Substitutions in a nanobody designed against HmoA

The target is the heme-degrading monooxygenase HmoA from Pseudomonadota.

Target sequence: MIGEVVVIGDLKLRDGVQAEEYDRLGERMYGIVSGLPGFLSLKSFKADDGEELTVFRFASEEALEAWRTHPEHVETMKRGHAEFYSSGFLQICKVIREVGPFKHA

Starting nanobody, numbered sequentially rather than by an antibody scheme: QLQLQESGPGLVKPSETLSLTCTVSGGSVTELYKLYGWIRQPPGKGLEWIGHINYVLRAFYNPSLENRVTISVDTSKNQFSLKLSSVTAADTAVYYCARIRFSMRSGFEVGVRGQGTLVTVSS

A model of the two together, with the target as the first chain:
């Protein structure tokens, strides 16, 4: 939909990260974000060359802002930068044009 | 200890609605940040995710089924259910209810699940 926000990211883990703790925090973060008004979807993709991307979709910038400023999310991202992530990026995109979805008989 | 148990008819006629219920014991369908859902395994095929519901009772569905599927919760009975409309023989499968976990590294994973119930779509 026009006005939807798409967040595209790749956050790479450091060597030796405690997988159990990272997974626990991720589960909690999904629990929080998926309960917020205006959250639409989260999906991860892996390309044939090994590139991995995670895509969040939100109905509006206001919906994304609620997630971005959520206290537990803020604290978890601080911890991610300090403890879990070695490198990465996030791109915040707004849907300016949409064609479809198509359904053909 | 968390236990899930499927119930519902094992035989459904084509074009009708498949309806199953999952009873949860040893946990709550509204437990914070937890997910419950439905998966199925058609004969000779792998597991297929149908959908899940979260602690605020919002449902998320497999796009290939979303036109025909509804997952709902009865919090007073600590149950959640599956309705799949307009069934055909392709919907014959073993259906499981399950606790669903999310992992940033691997996506959605099946945790504790029920024993499964075979639902056959046949005239």
């Amino acid at each position: 939909m026009i006005g939807e926000v798409v967040v595209i990211g790749d956050l790479k883990l450091r060597d030796g990260v405690q997988a159990e703790e990272y997974d626990r925090l991720g589960e909690r973060m999904y629990g929080i974000v998926s309960g917020l008004p205006g959250f639409l979807s989260l999906k991860s993709f892996k390309a044939d060359d090994g590139e991995e991307l995670t895509v969040f979709r939100f109905a509006s910038e206001e919906a994304l802002e609620a997630w971005r400023t959520h206290p537990e999310h803020v604290e978890t991202m601080k911890r991610g930068h300090a403890e879990f992530y070695s490198s990465g990026f996030l791109q915040i995109c707004k849907v300016i044009r949409e064609v479809g979805p198509f359904k053909h008989a | 200890q968390l236990q899930l148990q499927e119930s519902g008819p094992g035989l459904v006629k084509p074009s009708e609605t498949l309806s199953l219920t999952c009873t949860v014991s040893g946990g709550s369908v509204t437990e914070l940040y937890k997910l419950y859902g439905w998966i199925r395994q058609p004969p000779g095929k792998g597991l297929e995710w149908i959908g899940h519901i979260n602690y605020v009772l919002r449902a998320f569905y497999n796009p290939s089924l979303e036109n025909r599927v509804t997952i709902s919760v009865d919090t007073s009975k600590n149950q959640f259910s599956l309705k799949l409309s307009s069934v055909t023989a392709a919907d014959t499968a073993v259906y499981y209810c399950a606790r669903i976990r999310f992992s940033m590294r691997s996506g959605f994973e099946v945790g504790v699940r029920g024993q499964g119930t075979l639902v056959t779509v046949s005239s």

All structures and changes in binding described here are computed predictions, with no measurement to confirm them.

1. Changing the binder's Arg101 to Glu, in CDR3, leaves the score about level with that of the starting sequence, which remains the working design. Both side chains only graze Glu27 on a target helix. A charge reversal beside a carboxylate might be expected to hurt, but this contact is probably too loose to matter.

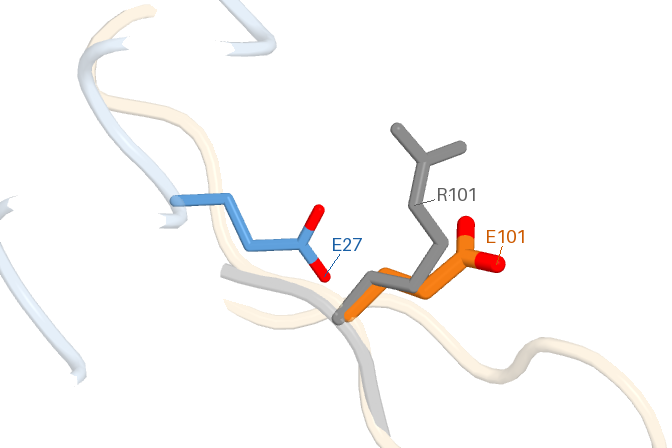
Arg101 to Glu beside target Glu27, with the old side chain in gray, the new one in orange and the target in blue. Throughout, dashed lines are the polar contacts of just the one model drawn; a bond that most other predictions lack is treated as absent in the text.

2. Tyr55 to His, in CDR2, is comparable by the score and is not adopted. The tyrosine rests against target Gly35, whereas histidine only brushes target Gly31 and Gly35. Glycines leave a helix's backbone exposed to flat rings, and the smaller ring may still cover enough of this surface.

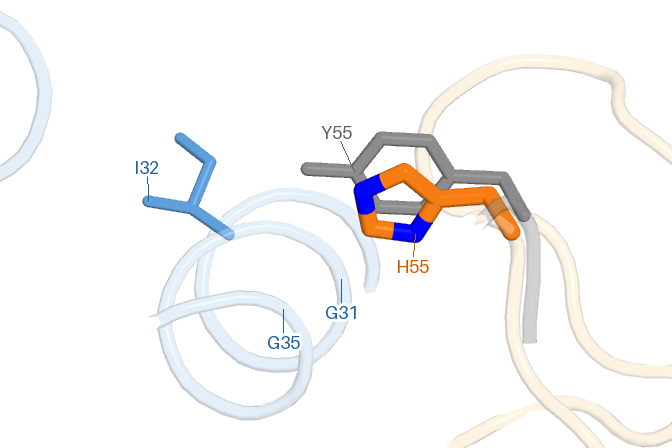
Tyr55 to His, with target Gly31, Ile32 and Gly35.

3. A variant pairing Val56 to Ala in CDR2 with Arg105 to Gly in CDR3 is inferior by the score. Alanine gives up the valine's contact with target Gly35. Glycine loses the arginine's packing against target Leu13 and Tyr22 and its salt bridge to target Asp23, and merely skims target Glu52. Either substitution could be responsible.

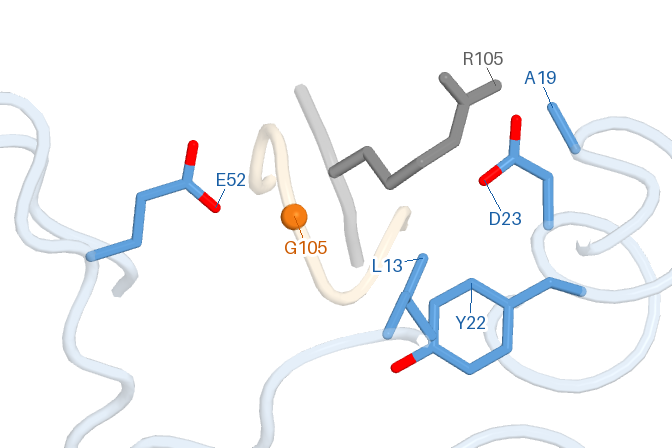
Arg105 to Gly, with target Leu13, Tyr22, Asp23 and Glu52.

4. With Leu32 to Pro in CDR1, the score is essentially unchanged, and the working design keeps leucine. Neither residue makes lasting contact with the target. Proline restricts the backbone, but the loop appears to tolerate that here.

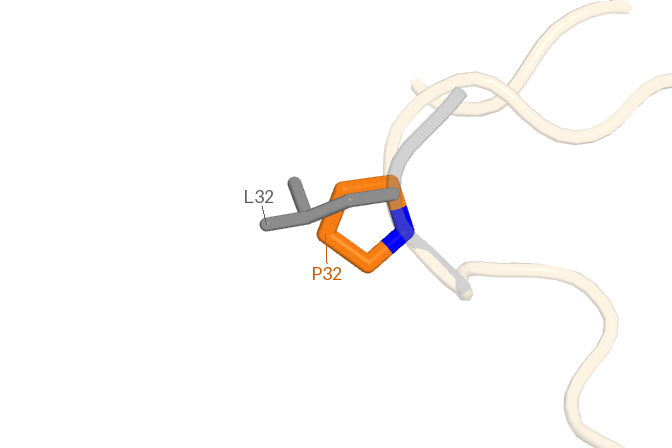
Leu32 to Pro, with no target residue near enough to be drawn.

5. The CDR2 substitution Asn54 to Asp is far inferior by the score. The asparagine forms a hydrogen bond to the backbone of target Ser34, while the variant cannot be placed reliably on the target. A plausible cause is that the amide donates a hydrogen to a backbone carbonyl, which a charged aspartate cannot do despite its similar shape.

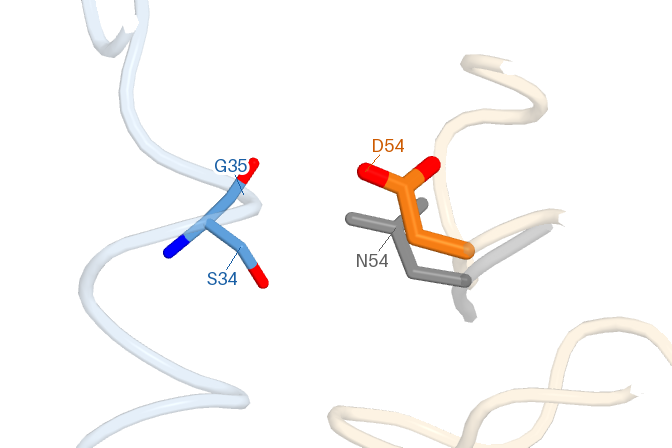
Asn54 to Asp, with target Ser34 and Gly35.

6. Tyr33 to Arg, in CDR1, gives a variant that is greatly inferior by the score. The tyrosine lies along the target helix against Arg28, Gly31 and Ile32. With arginine, no dependable arrangement of the complex emerges, so the cause can only be inferred: a positive charge may be unwelcome beside target Arg28.

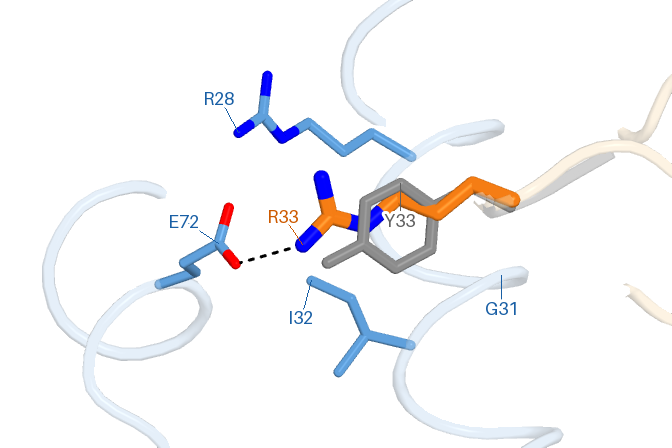
Tyr33 to Arg, with target Arg28, Gly31, Ile32 and Glu72.

7. When Tyr33 to His is combined with Phe60 to Arg in CDR2, the result is far inferior by the score. The tyrosine covers target Arg28, Gly31 and Ile32, and the phenylalanine meets target Ser34 and Phe39. The variant's position on the target is uncertain. Shrinking one ring and replacing the other with a charge could each weaken packing, and their effects cannot be separated.

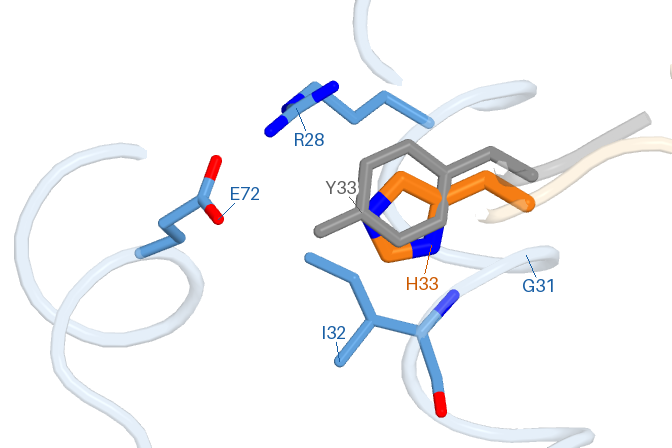
Tyr33 to His, with target Arg28, Gly31, Ile32 and Glu72.

8. Two CDR3 substitutions, Phe102 to Tyr and Ser106 to Arg, are together superior by the score, and both enter the working design. Tyrosine sits against target Tyr30 and Leu42 just as phenylalanine does. The serine has no stable partner on the target, whereas arginine reaches Asp23 there and forms a salt bridge. That new pairing is the likelier source of the gain, although this variant alone cannot establish it.

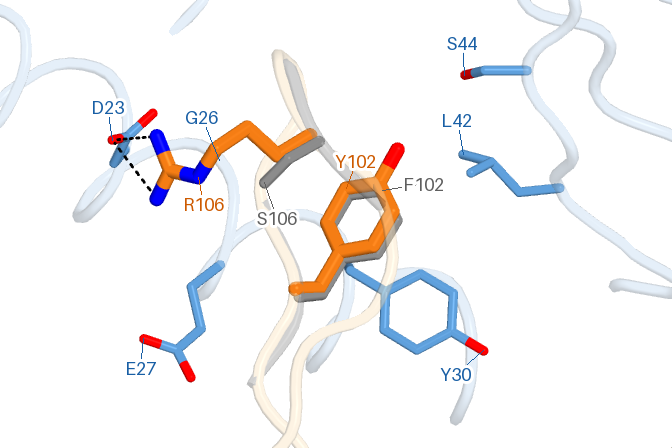
Phe102 to Tyr and Ser106 to Arg, with target Asp23, Glu27, Tyr30 and Leu42.

9. Arg101 to Asn together with Arg105 to Val is inferior by the score. In the current working design, binder Arg101 forms a salt bridge with target Glu27, which asparagine scarcely reaches. Valine at 105 retains contact with target Tyr22 but loses target Leu13 and the bridge to Asp23. Removing two charge pairs probably outweighs a new contact between binder Met104 and target Gly26.

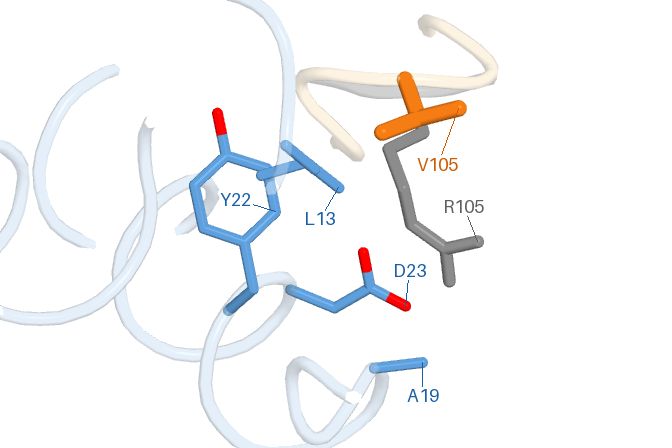
Arg105 to Val, with target Leu13, Tyr22 and Asp23.

10. The variant carrying Phe60 to Met and Arg105 to Ile is also inferior by the score. Methionine exchanges the ring's packing against target Ser34 and Phe39 for glancing contacts with Tyr30 and Leu42. Of the arginine's target partners, isoleucine keeps only Tyr22. Binder His52 also loses its hydrogen bond to target Tyr30, and binder Arg101 its bridge to target Glu27, so the decline has several possible causes.

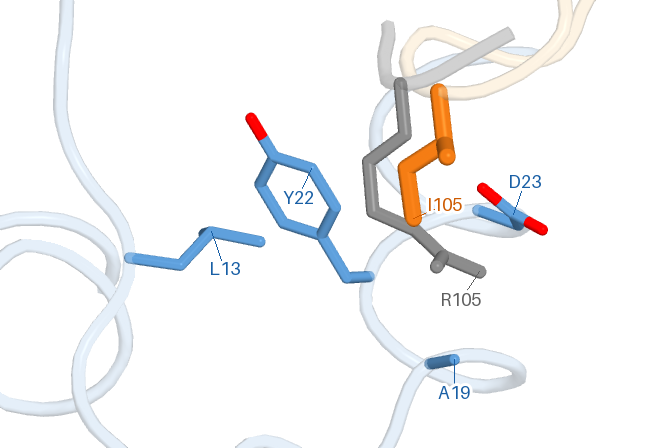
Arg105 to Ile, with target Leu13, Tyr22 and Asp23.

11. Combining Arg105 to Glu with Phe108 to Ile, both in CDR3, yields about the same score, and the working design stands. Glutamate gives up the arginine's contacts and lies near the like charge of target Glu52, while isoleucine loses the ring's contact with target Tyr30. Binder Met104 shifts from target Tyr22 to Leu42 and gains a backbone hydrogen bond with target Ser44, and binder Arg58 settles against target Phe39. These gains may compensate, but the contacts do not readily explain the level result.

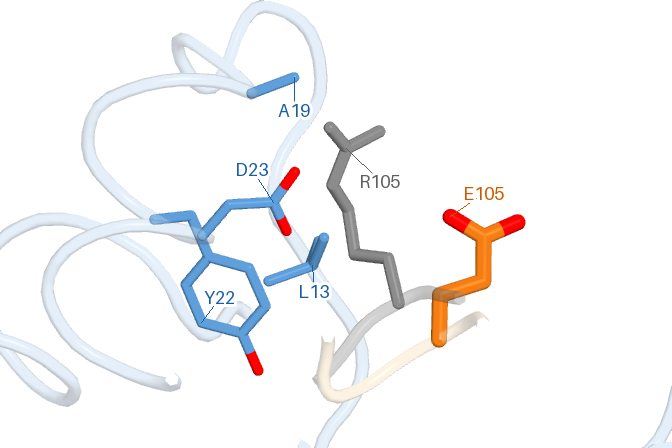
Arg105 to Glu, with target Leu13, Tyr22 and Asp23.

12. Returning Tyr102 to Phe is superior by the score, and this substitution is carried forward. The ring stays against target Tyr30 and trades target Leu42 for Glu27, with which the residue also makes a backbone hydrogen bond. Without its hydroxyl it may sit better against the helix, although binder Arg105 loses contact with target Leu13. The working design now differs from the start only by Ser106 to Arg, which therefore earns the credit for the gain in variant 8.

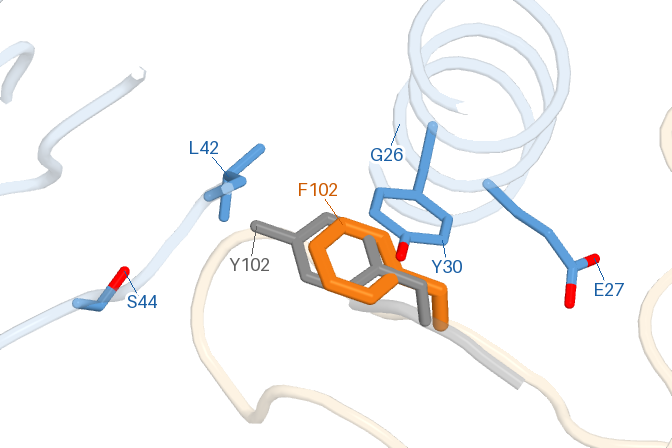
Tyr102 to Phe, with target Glu27, Tyr30 and Leu42.

13. Shortening Leu35 to Val in CDR1 makes the design inferior by the score. Both residues touch target Tyr30, but binder Phe102 loses its packing and backbone hydrogen bond with target Glu27. The shorter, beta-branched valine may alter how neighboring side chains fit around target Tyr30. New contacts from binder Asn54 and Met104 apparently do not make up the difference.

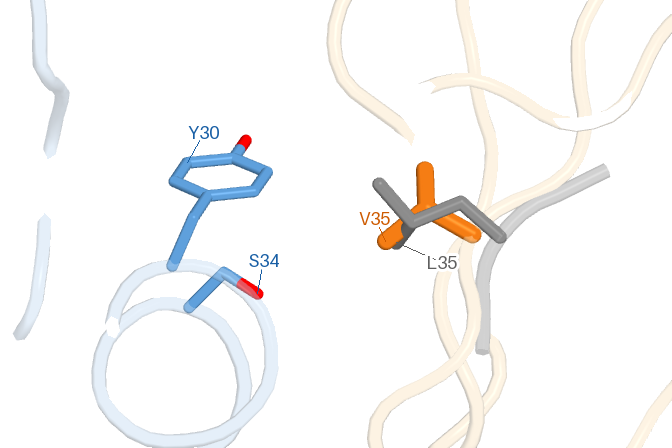
Leu35 to Val, with target Tyr30 and Ser34.

14. Met104 to Phe, in CDR3, is superior by the score and joins the working design. Methionine makes only faint contacts with target Tyr22, Gly26, Leu42, Ser44 and Thr54. Phenylalanine packs against Gly26 in the target's helix and Leu42 and Phe56 in its strands, suggesting that a rigid, nonpolar ring better fills the space between them. Binder Arg105 also regains target Leu13, while binder Ser103 exchanges its hydrogen bond to target Asp23 for simple packing.

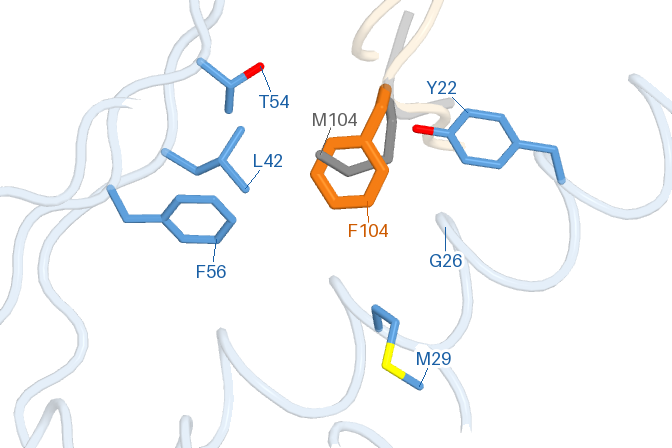
Met104 to Phe, with target Tyr22, Gly26, Leu42 and Phe56.

15. With Tyr55 to Lys in CDR2, the variant is far inferior by the score. The ring's contact with target Gly35 disappears, and lysine finds no lasting partner, although binder Arg99 gains a salt bridge to target Glu27. Since histidine is tolerated in variant 2, this shallow surface seems to suit a flat ring better than a flexible, charged chain.

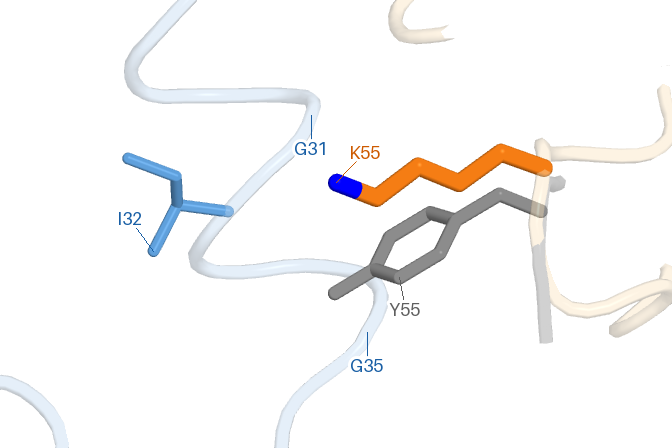
Tyr55 to Lys, with target Gly31, Ile32 and Gly35.

16. Phe104 to Lys proves inferior by the score. Lysine makes a hydrogen bond to target Tyr22, a backbone hydrogen bond with target Ser44 and a contact with target Thr54, but abandons the ring's partners, Gly26, Leu42 and Phe56. The bond from binder His52 to target Tyr30 is lost as well. The new polar contacts seem a poor exchange for nonpolar packing.

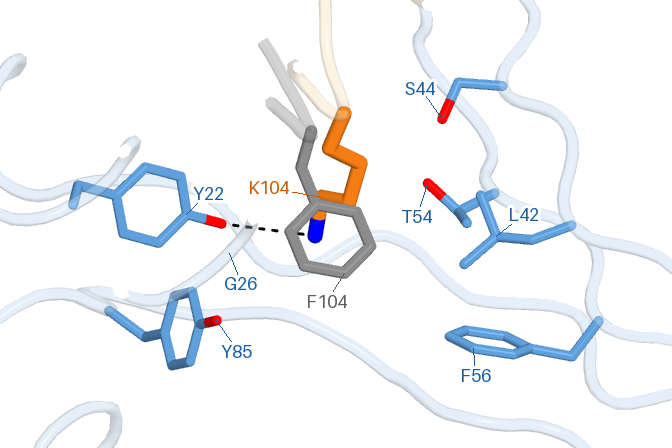
Phe104 to Lys, with target Tyr22, Leu42, Ser44, Thr54 and Phe56.

17. Made on its own, Arg105 to Gly is inferior by the score. Packing against target Leu13 and Tyr22 and the bridge to Asp23 give way to slight contacts with target Ser44 and Glu52. Binder Tyr55 and Val56 also come away from target Gly35, hinting at a wider shift. The result in variant 3 therefore need not depend on the alanine at binder position 56.

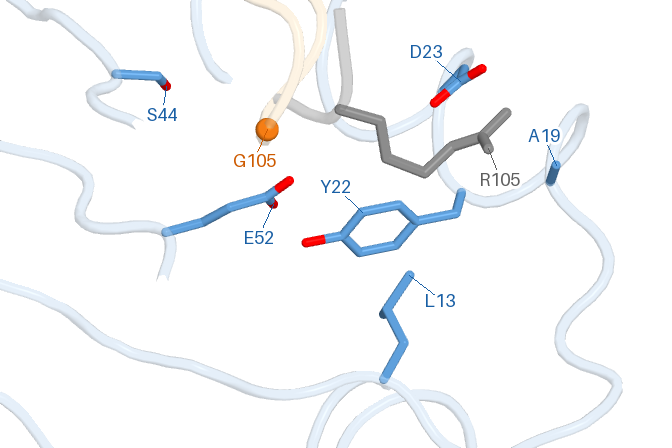
Arg105 to Gly, with target Leu13, Tyr22, Asp23, Ser44 and Glu52.

18. Tyr33 to Glu, in CDR1, is on a par with the working design by the score and is not retained. Glutamate loses the ring's contacts with target Gly31 and Ile32 but stays against target Arg28 and forms a salt bridge with it. Binder Arg99 also pairs with target Glu27. Charge attraction seems to offset the lost packing, which fits the poor result for the opposite charge in variant 6.

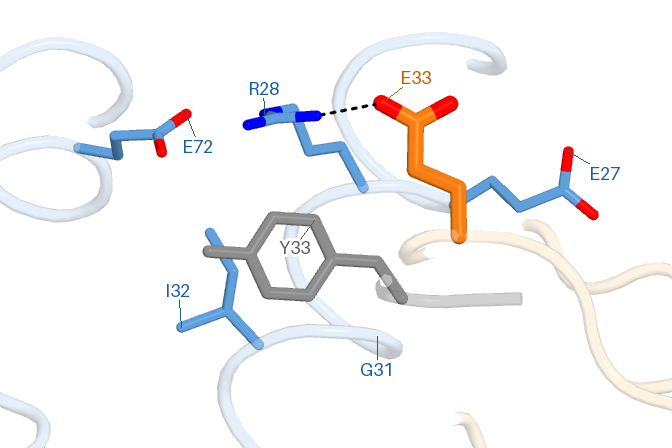
Tyr33 to Glu, with target Glu27, Arg28, Gly31 and Ile32.

19. Changing Arg105 to Phe produces a variant far inferior by the score. The ring preserves packing against target Leu13 and Tyr22 but cannot form the bridge to target Asp23. Binder Val56 also loses target Gly35, and binder Phe102 its backbone bond with target Glu27. Lost charge alone cannot explain so large a drop, because glycine costs less and the glutamate-containing variant 11 holds level. The bulky ring may force the loop into a poorer fit.

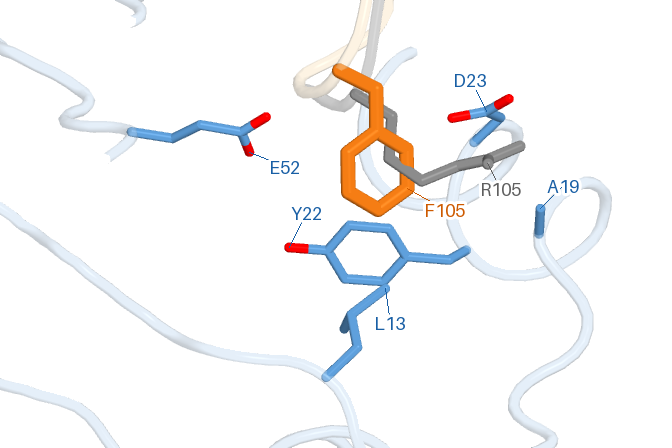
Arg105 to Phe, with target Leu13, Tyr22, Asp23 and Glu52.

The best design overall is variant 14, which carries Met104 to Phe and Ser106 to Arg. It is far superior to the start by the score, and its interface is predicted with confidence.

Final sequence: QLQLQESGPGLVKPSETLSLTCTVSGGSVTELYKLYGWIRQPPGKGLEWIGHINYVLRAFYNPSLENRVTISVDTSKNQFSLKLSSVTAADTAVYYCARIRFSFRRGFEVGVRGQGTLVTVSS

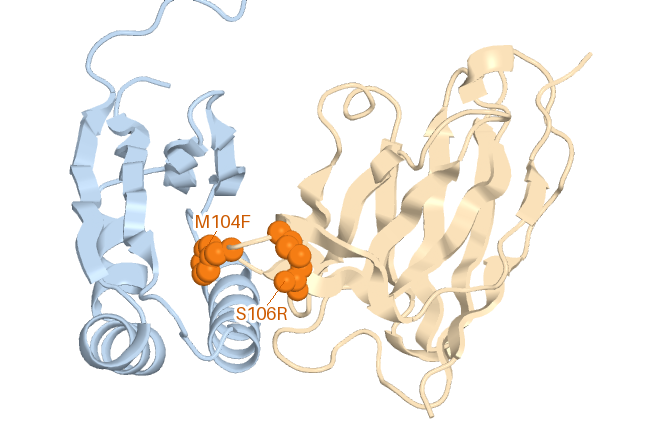
The whole final complex, with the target in pale blue, the binder in pale orange and the substituted side chains, Phe104 and Arg106, as orange spheres.

The predictions favor a binder whose CDR3 combines nonpolar packing with positive charge. Phenylalanine at binder position 104 reaches target Gly26, Leu42 and Phe56, and phenylalanine is preferred to tyrosine at 102, beside target Tyr30. Arginine at 106 pairs with target Asp23, as does arginine at 105, which also lies against target Leu13 and Tyr22. No replacement tried at 105 improves on it, although glutamate is tolerated alongside isoleucine at 108.

In the binder's other loops, the predictions favor leucine at 35 against target Tyr30, a hydrogen-bond donor at 54 for the backbone of target Ser34, and a flat ring at 55 over target Gly35. Position 33 accepts either tyrosine, which covers the helix, or glutamate, which pairs with target Arg28. The binder substitutions predicted to be most harmful on their own are arginine at 33, aspartate at 54, lysine at 55 and phenylalanine at 105. Valine at 35, lysine at 104 and glycine at 105 are also disfavored.